# Side chain by side chain: a minibinder for a saurian DED protein

The target is a death effector domain (DED) protein from Sauria, the group that includes lizards and birds. Its sequence here may be only part of the full protein.

Target: MADNDNVLFRQQLLSIDENLGKDNVEDLKFLCSDFISLKKLETVKSALDIFQFLINEDLINKDDTFLIAELLYVIGYNSLLQKLGYTKVIVQEELPKRGKVSDYRQLLYKITQDLTKDNVENAVFLLKMHLPKKQPSMSALELLTSLEKKGLLLESNLSVIEYICQKTAPHLLKKIEMYKQAKGV

Starting binder: SEEEEKYVEQIRLYLFLARQYIMEIEELAKEGGPPSDILIEIAIEKVEEALRHAREAAEKLEKAVEEELN

Computed backbone of the complex, before any changes:
């Protein structure tokens, strides 16, 4: 009985992983940085690796897959929710009391989705002395991750992302300002 | 050490940001008038914020150097 339930659980996770591409795995790594150390995230090759880390931290199990549903919802993969027995509506109703992905992570994720390739290229040009020198093409997600790794971007210190948005994508400044007002920072 | 280099880089970035906002203040001061005054106040707040972060990084650097010497 318990062994059969664990097999079914792992089959659900495998089915979800099969529908997630390389870019989706990078999105999940970004969203999970509060749960999984950056060192461990560097070893991730698939969503299954992420799921195993979440199991090891007791954040998901056969009886509670809500964190996976939350992650899928945040990255916009609502079609996969049914594989876990969720709907978009159910996830939305449960988020206020069960959500684990911080508003900070979600803010940064939304910024990475709204920055254009040109915005990122301009930001890299403005900050190149503070970034890896041999990154010929850098995504918005890679840019923000690099800044976080260097301690240049923190929840308590949004100065660098405010500067980037001011210079390359001013329409995103309102999103940051609304976050800061909501958090009192 | 790598930790010390990280804090040096943080100081360098925050001083760079402070300099950028000071240059904005200089440009706004050339234009003058009430709309520029409001933007100057905002830019001053950004300078102060950047300098505070630079000081915080310098304090972390000092602690890291002390740990290495002991």
């Amino acid at each position: 009985m318990a062994d059969n339930d664990n097999v079914l659980f792992r089959q659900q996770l495998l089915s979800i992983d099969e529908n997630l591409g390389k870019d989706n795995v990078e999105d999940l790594k970004f969203l999970c940085s509060d749960f999984i150390s950056l060192k461990k995230l560097e070893t991730v090759k698939s969503a299954l690796d992420i799921f195993q880390f979440l199991i090891n931290e007791d954040l998901i199990n056969k009886d509670d897959t809500f964190l996976i549903a939350e992650l899928l919802y945040v990255i916009g993969y609502n079609s996969l929710l049914q594989k876990l027995g969720y709907t978009k509506v159910i996830v939305q109703e449960e988020l206020p009391k069960r959500g684990k992905v911080s508003d900070y992570r979600q803010l940064l994720y939304k910024i990475t989705q709204d920055l254009t390739k040109d915005n990122v290229e301009n930001a890299v040009f403005l900050l190149k002395m503070h970034l890896p020198k041999k990154q010929p093409s850098m995504s918005a997600l890679e840019l923000l991750t690099s800044l976080e790794k260097k301690g240049l971007l923190l929840e308590s210190n949004l100065s660098v992302i405010e500067y980037i948005c001011q210079k390359t994508a001013p329409h995103l400044l309102k999103k940051i300002e609304m976050y800061k007002q909501a958090k009192g920072v | 050490s790598e930790e010390e280099e990280k804090y040096v880089e943080q100081i360098r970035l925050y001083l760079f940001l402070a300099r950028q906002y000071i240059m904005e203040i200089e440009e706004l001061a050339k234009e003058g008038g009430p709309p520029s005054d409001i933007l100057i106040e905002i830019a001053i707040e950004k300078v102060e914020e950047a300098l505070r972060h630079a000081r915080e990084a310098a304090e972390k650097l000092e602690k890291a150097v002390e740990e290495e010497l002991n």

The site spans the target's helices and loops around H130, K150 to L152, and N157 to K167. The 70-residue helical binder meets it mainly with its first helix, so residues numbered above 70 always belong to the target. All structures and binding effects here are computed, not measured: each verdict reflects how a structure prediction model rates the interface.

## R12→I

Binder R12 rests against target H130. What happens with a branched hydrocarbon there?

Prediction: Binding is essentially unchanged, and R12 stays. Isoleucine still touches H130, while binder E9 trades its contact with H130 for a salt bridge to K150. The arginine's charge seems dispensable.

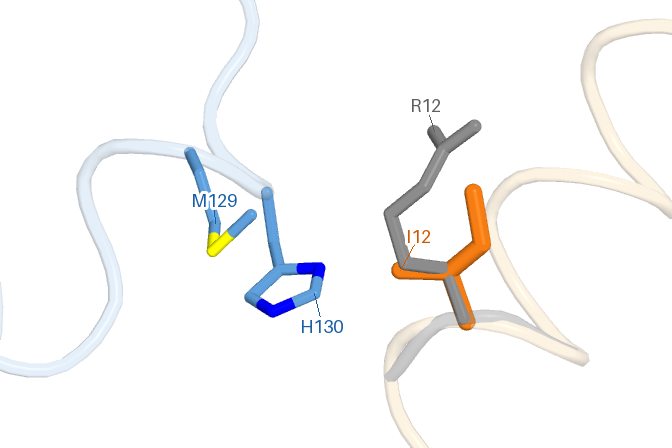
R12→I near target M129 and H130, with the old side chain gray, the new one orange and target residues blue. In every panel, a dashed line is a polar contact in that particular model; only those that persist from model to model count as bonds in the text.

## R12→Y

How does an aromatic ring compare with R12 beside target H130?

Prediction: The candidate scores level with the running best and is set aside. Tyrosine only grazes H130, and binder E9 again swaps its hydrogen bond for the K150 salt bridge.

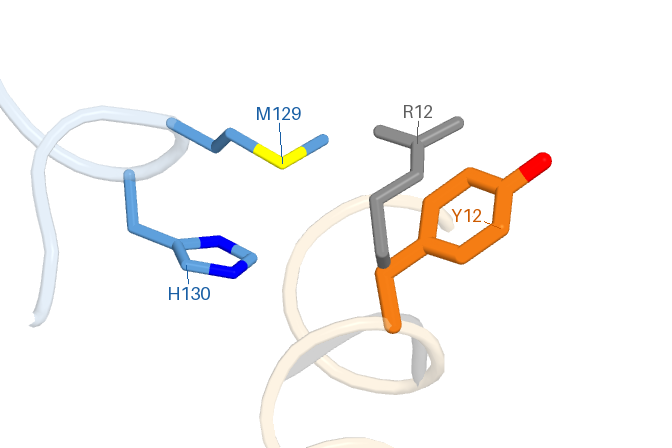
R12→Y beside target M129 and H130.

## L17→K

Binder L17 lies against target S159 and Y163. What does a positive charge do here?

Prediction: It is expected to hurt badly. The model cannot place the binder with confidence, possibly because covering a charged amine costs it favorable contact with water.

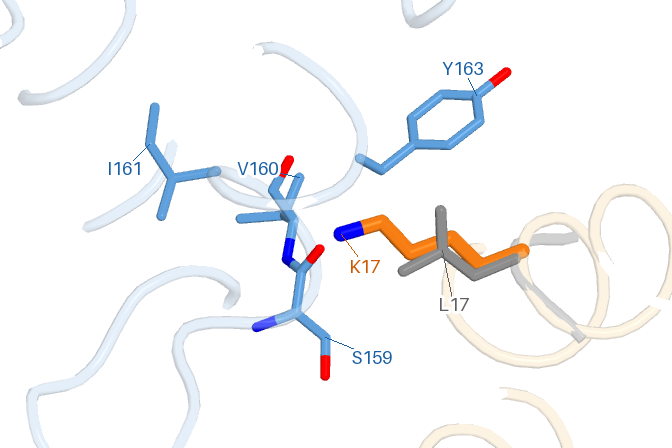
L17→K, overlaid on the earlier pose, with target S159, V160, I161 and Y163.

## E24→I

Binder E24 hydrogen-bonds to target Q166 and forms a salt bridge with K167. How does isoleucine fare?

Prediction: It scores below the running best, with no reliable pose. A hydrocarbon can make neither polar interaction, which may explain the drop.

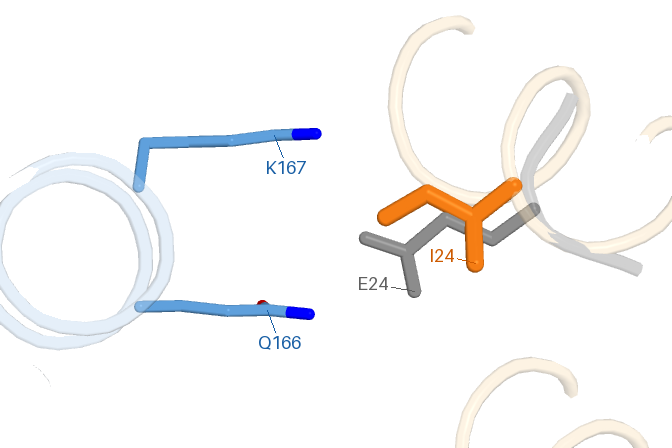
E24→I near target Q166 and K167.

## L17→E

What if L17, against target S159 and Y163, takes a negative charge?

Prediction: This is a much poorer predicted binder, and its placement is uncertain. With both charges disfavored, the position probably needs a nonpolar side chain.

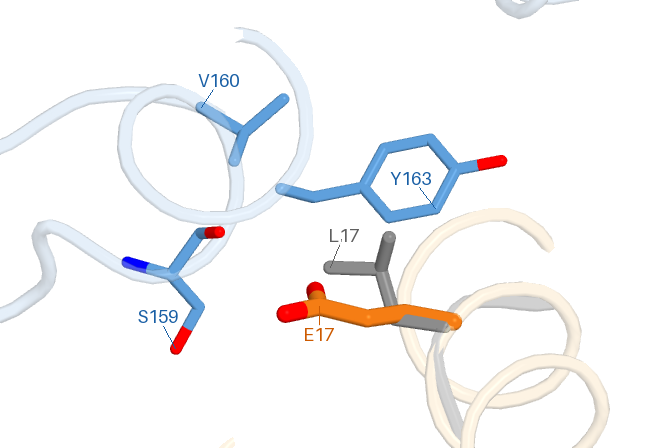
L17→E, overlaid on the earlier pose, with target S159, V160 and Y163.

## Y14→H

Binder Y14 leans on target N157 and hydrogen-bonds to it. What does a smaller ring change?

Prediction: The edit is predicted to improve binding, and this candidate becomes the running best. Histidine keeps the hydrogen bond but loses the packing against N157. A compact polar ring may suit this loop, though the contacts alone do not explain the gain.

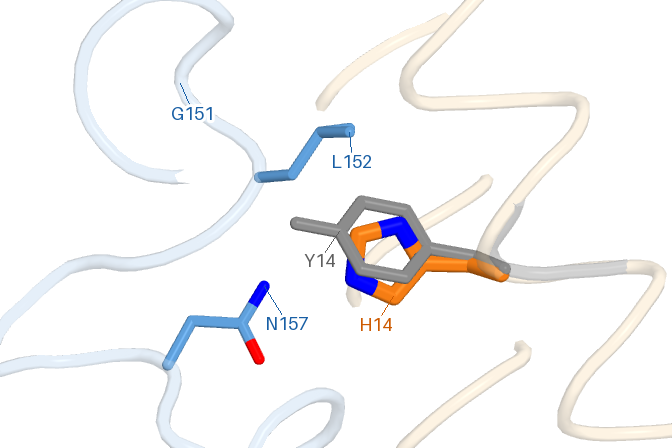
Y14→H with target G151, L152 and N157.

## R12→S

What follows when R12, resting on target H130, shrinks to serine?

Prediction: The edit is about neutral and is not kept. Serine hardly reaches H130, suggesting that this contact contributes little.

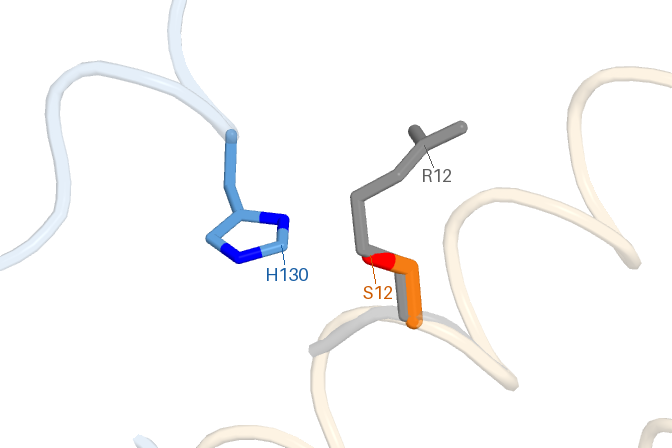
R12→S near target H130.

## K60→R

Binder K60, on the second helix, has no steady target contact. Does arginine make a difference?

Prediction: No real change is expected, so K60 stays. Arginine keeps the charge and likewise finds no lasting partner.

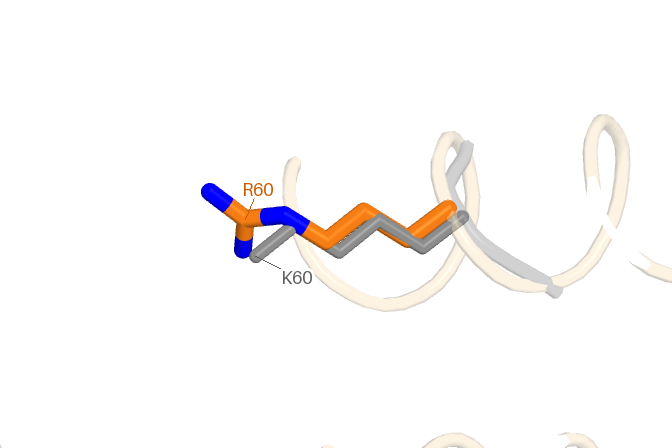
K60→R, with no target residue close enough to draw.

## Q20→I

Binder Q20 sits against target Y163. How does a nonpolar replacement do?

Prediction: It is predicted to impair binding. Isoleucine still touches Y163, so lost contact is not the explanation. The tyrosine's hydroxyl and nearby K167 may favor a polar neighbor.

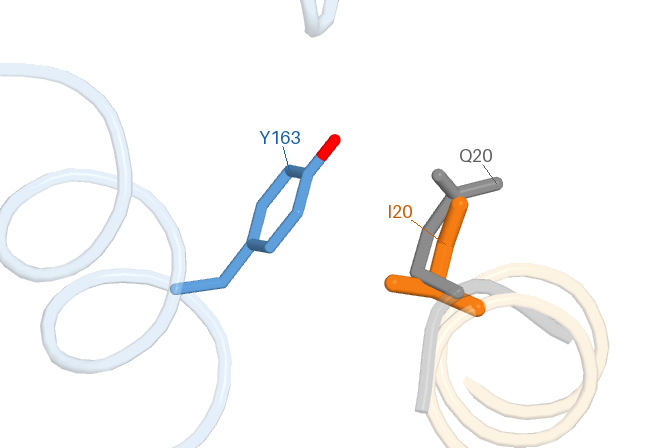
Q20→I beside target Y163.

## K6→M

Binder K6 lies along target K150. What comes of a similarly long but uncharged side chain?

Prediction: The candidate ties with the running best and is not adopted. Methionine also lies against K150, so the contact probably depends little on charge.

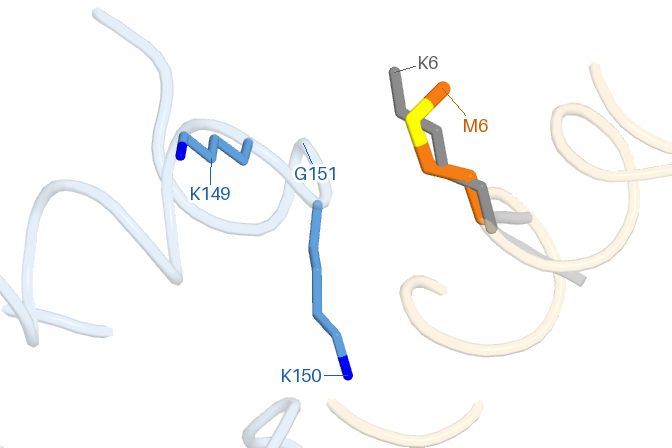
K6→M with target K149, K150 and G151.

## L13→Y

Binder L13 nestles among target H130, L152 and V160. What is the effect of tyrosine?

Prediction: It scores far below the running best, and no dependable pose emerges. The large ring may simply not fit.

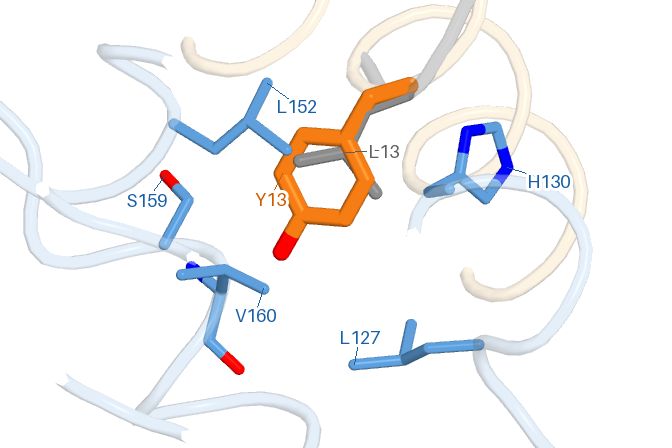
L13→Y, overlaid on the earlier pose, with target L127, H130, L152, S159 and V160.

## E9→S and L13→S

In the running best, binder E9 only brushes target H130, K150 and L152, while L13 contacts H130, L152 and V160. What if both become serine?

Prediction: The pair is expected to hurt severely, leaving the pose unresolved. Losing nonpolar contact at position 13 is a plausible cause, but this candidate cannot separate the edits.

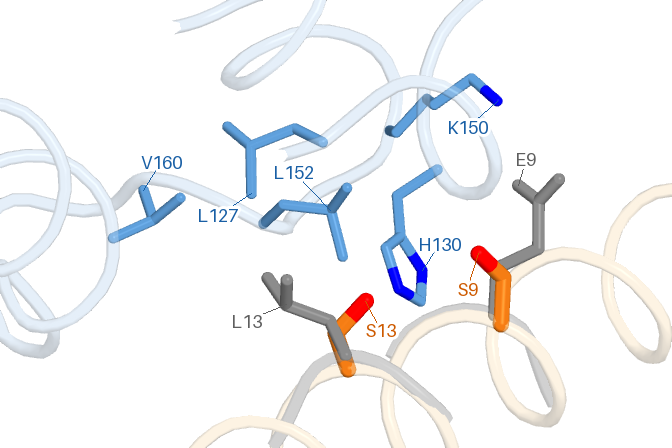
E9→S and L13→S, overlaid on the earlier pose, with target L127, H130, K150, L152 and V160.

## L13→V

How does valine, one carbon smaller than L13, do among target H130, L152 and V160?

Prediction: This is a far better predicted binder and the new running best. Valine keeps L152 and V160, while both it and binder R12 lose touch with H130. Elsewhere on the binder, E9 now packs against K150, F16 against L127, and L17 against V160. A shorter nonpolar side chain may let the whole helix settle more snugly.

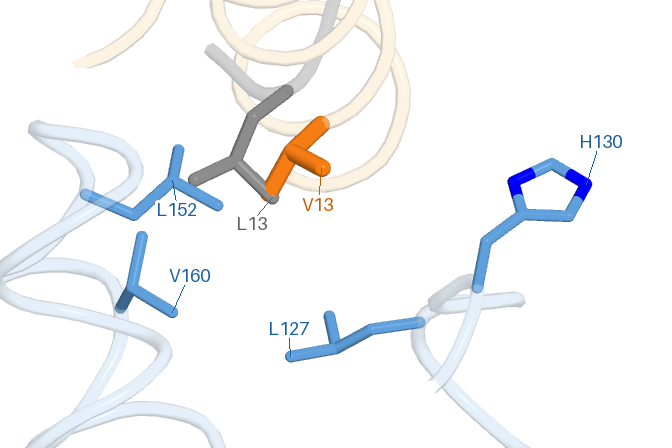
L13→V with target L127, H130, L152 and V160.

## E9→T

Binder E9 now lies against target K150 and forms a salt bridge with it. Where does threonine leave things?

Prediction: About where they were, so E9 stays. Threonine merely skims H130, L131, P132 and L152. Binder R12 and F16 pick up H130, and F16 loses L127. The salt bridge appears optional.

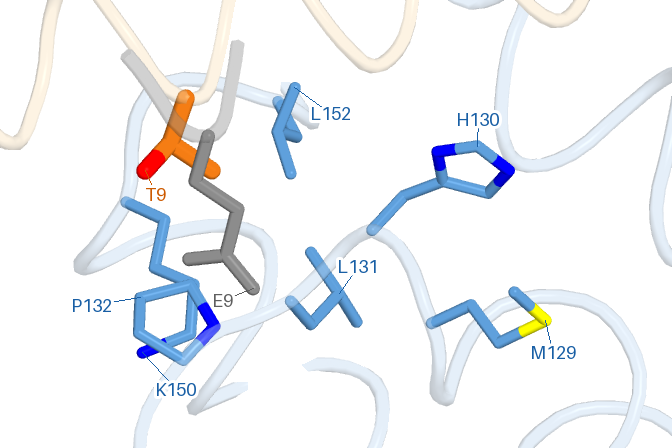
E9→T with target M129, H130, L131, P132, K150 and L152.

## K6→F

What does a phenyl ring do in place of K6, alongside target K150?

Prediction: It is expected neither to help nor to hurt, and K6 remains. Phenylalanine reaches both K150 and G151, but extra contact at this edge seems to count for little.

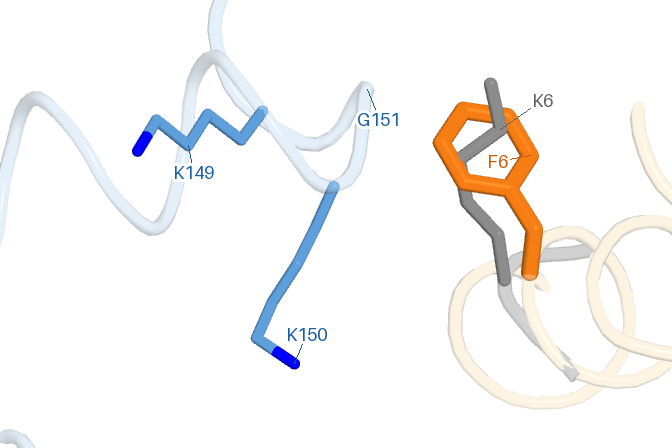
K6→F with target K149, K150 and G151.

## Q20→D and H53→F

Binder Q20 touches target Y163, while H53 on the second helix rests on N157 and hydrogen-bonds to it. How do aspartate and phenylalanine perform together?

Prediction: The candidate scores above the running best and replaces it. D20 keeps the Y163 contact, adding a hydrogen bond to it and a salt bridge to K167. F53 gives up the hydrogen bond but covers N157 and S159, and binder Y21 now meets Y163. Charge pairing, broader packing or both could be responsible, since neither edit is tested alone.

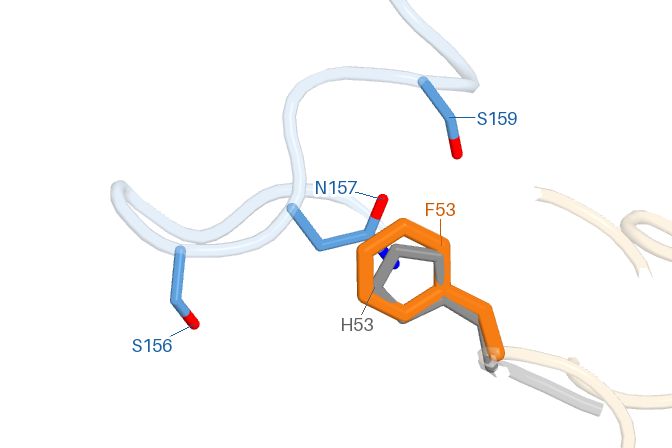
H53→F with target S156, N157 and S159.

## L39→Q and K63→R

Neither L39 nor K63, on the binder's second helix, steadily touches the target. What does changing both do?

Prediction: Binding holds roughly steady, and neither edit is kept. The new side chains also lack stable target contacts, which probably explains the indifference.

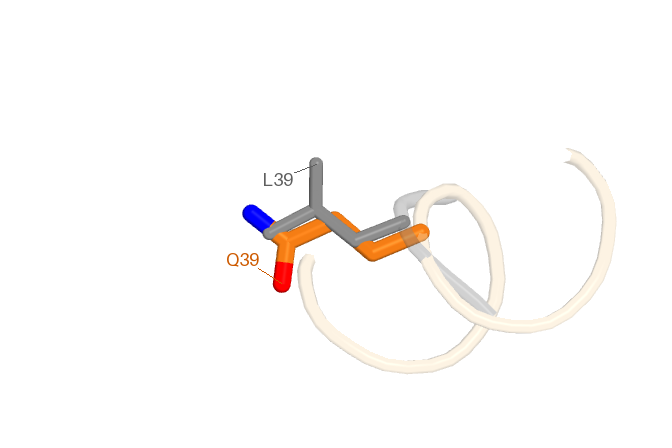
L39→Q, with no target residue near enough to show.

## The resulting design

The best design overall carries L13→V, Y14→H, Q20→D and H53→F. It scores far above the start, with a confidently predicted interface.

Final binder: SEEEEKYVEQIRVHLFLARDYIMEIEELAKEGGPPSDILIEIAIEKVEEALRFAREAAEKLEKAVEEELN

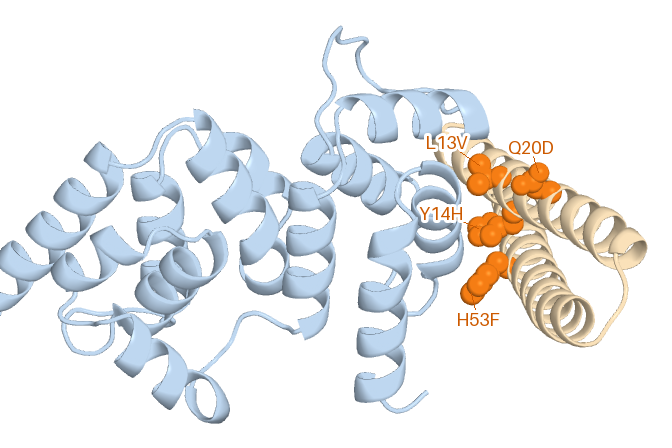
The final complex, with the target pale blue, the binder pale orange and the changed side chains as orange spheres.

## What this target wants

The predictions favor a closely fitted nonpolar center. Binder position 13 does best with small, hydrophobic valine against target L152 and V160. Leucine at 17 covers S159, V160 and Y163. F16, never edited, extends the patch to L126 and L127.

Around that center, they favor polar partners: histidine at 14 for target N157 and, as a pair, aspartate at 20 for Y163 and K167 with phenylalanine at 53 over N157 and S159. Binder Q10, Y21 and K46 make untested polar contacts with the K150 backbone, Q166 and E162, respectively. Glutamate beats isoleucine at 24 early on, although it has no steady contact in the final model.

Positions 6, 9 and 12 tolerate the single edits tried, and the edits away from the interface change little. The predictions argue against either charge at 17, a bulky ring at 13, serines at 9 and 13 together, and isoleucine at 20 or 24.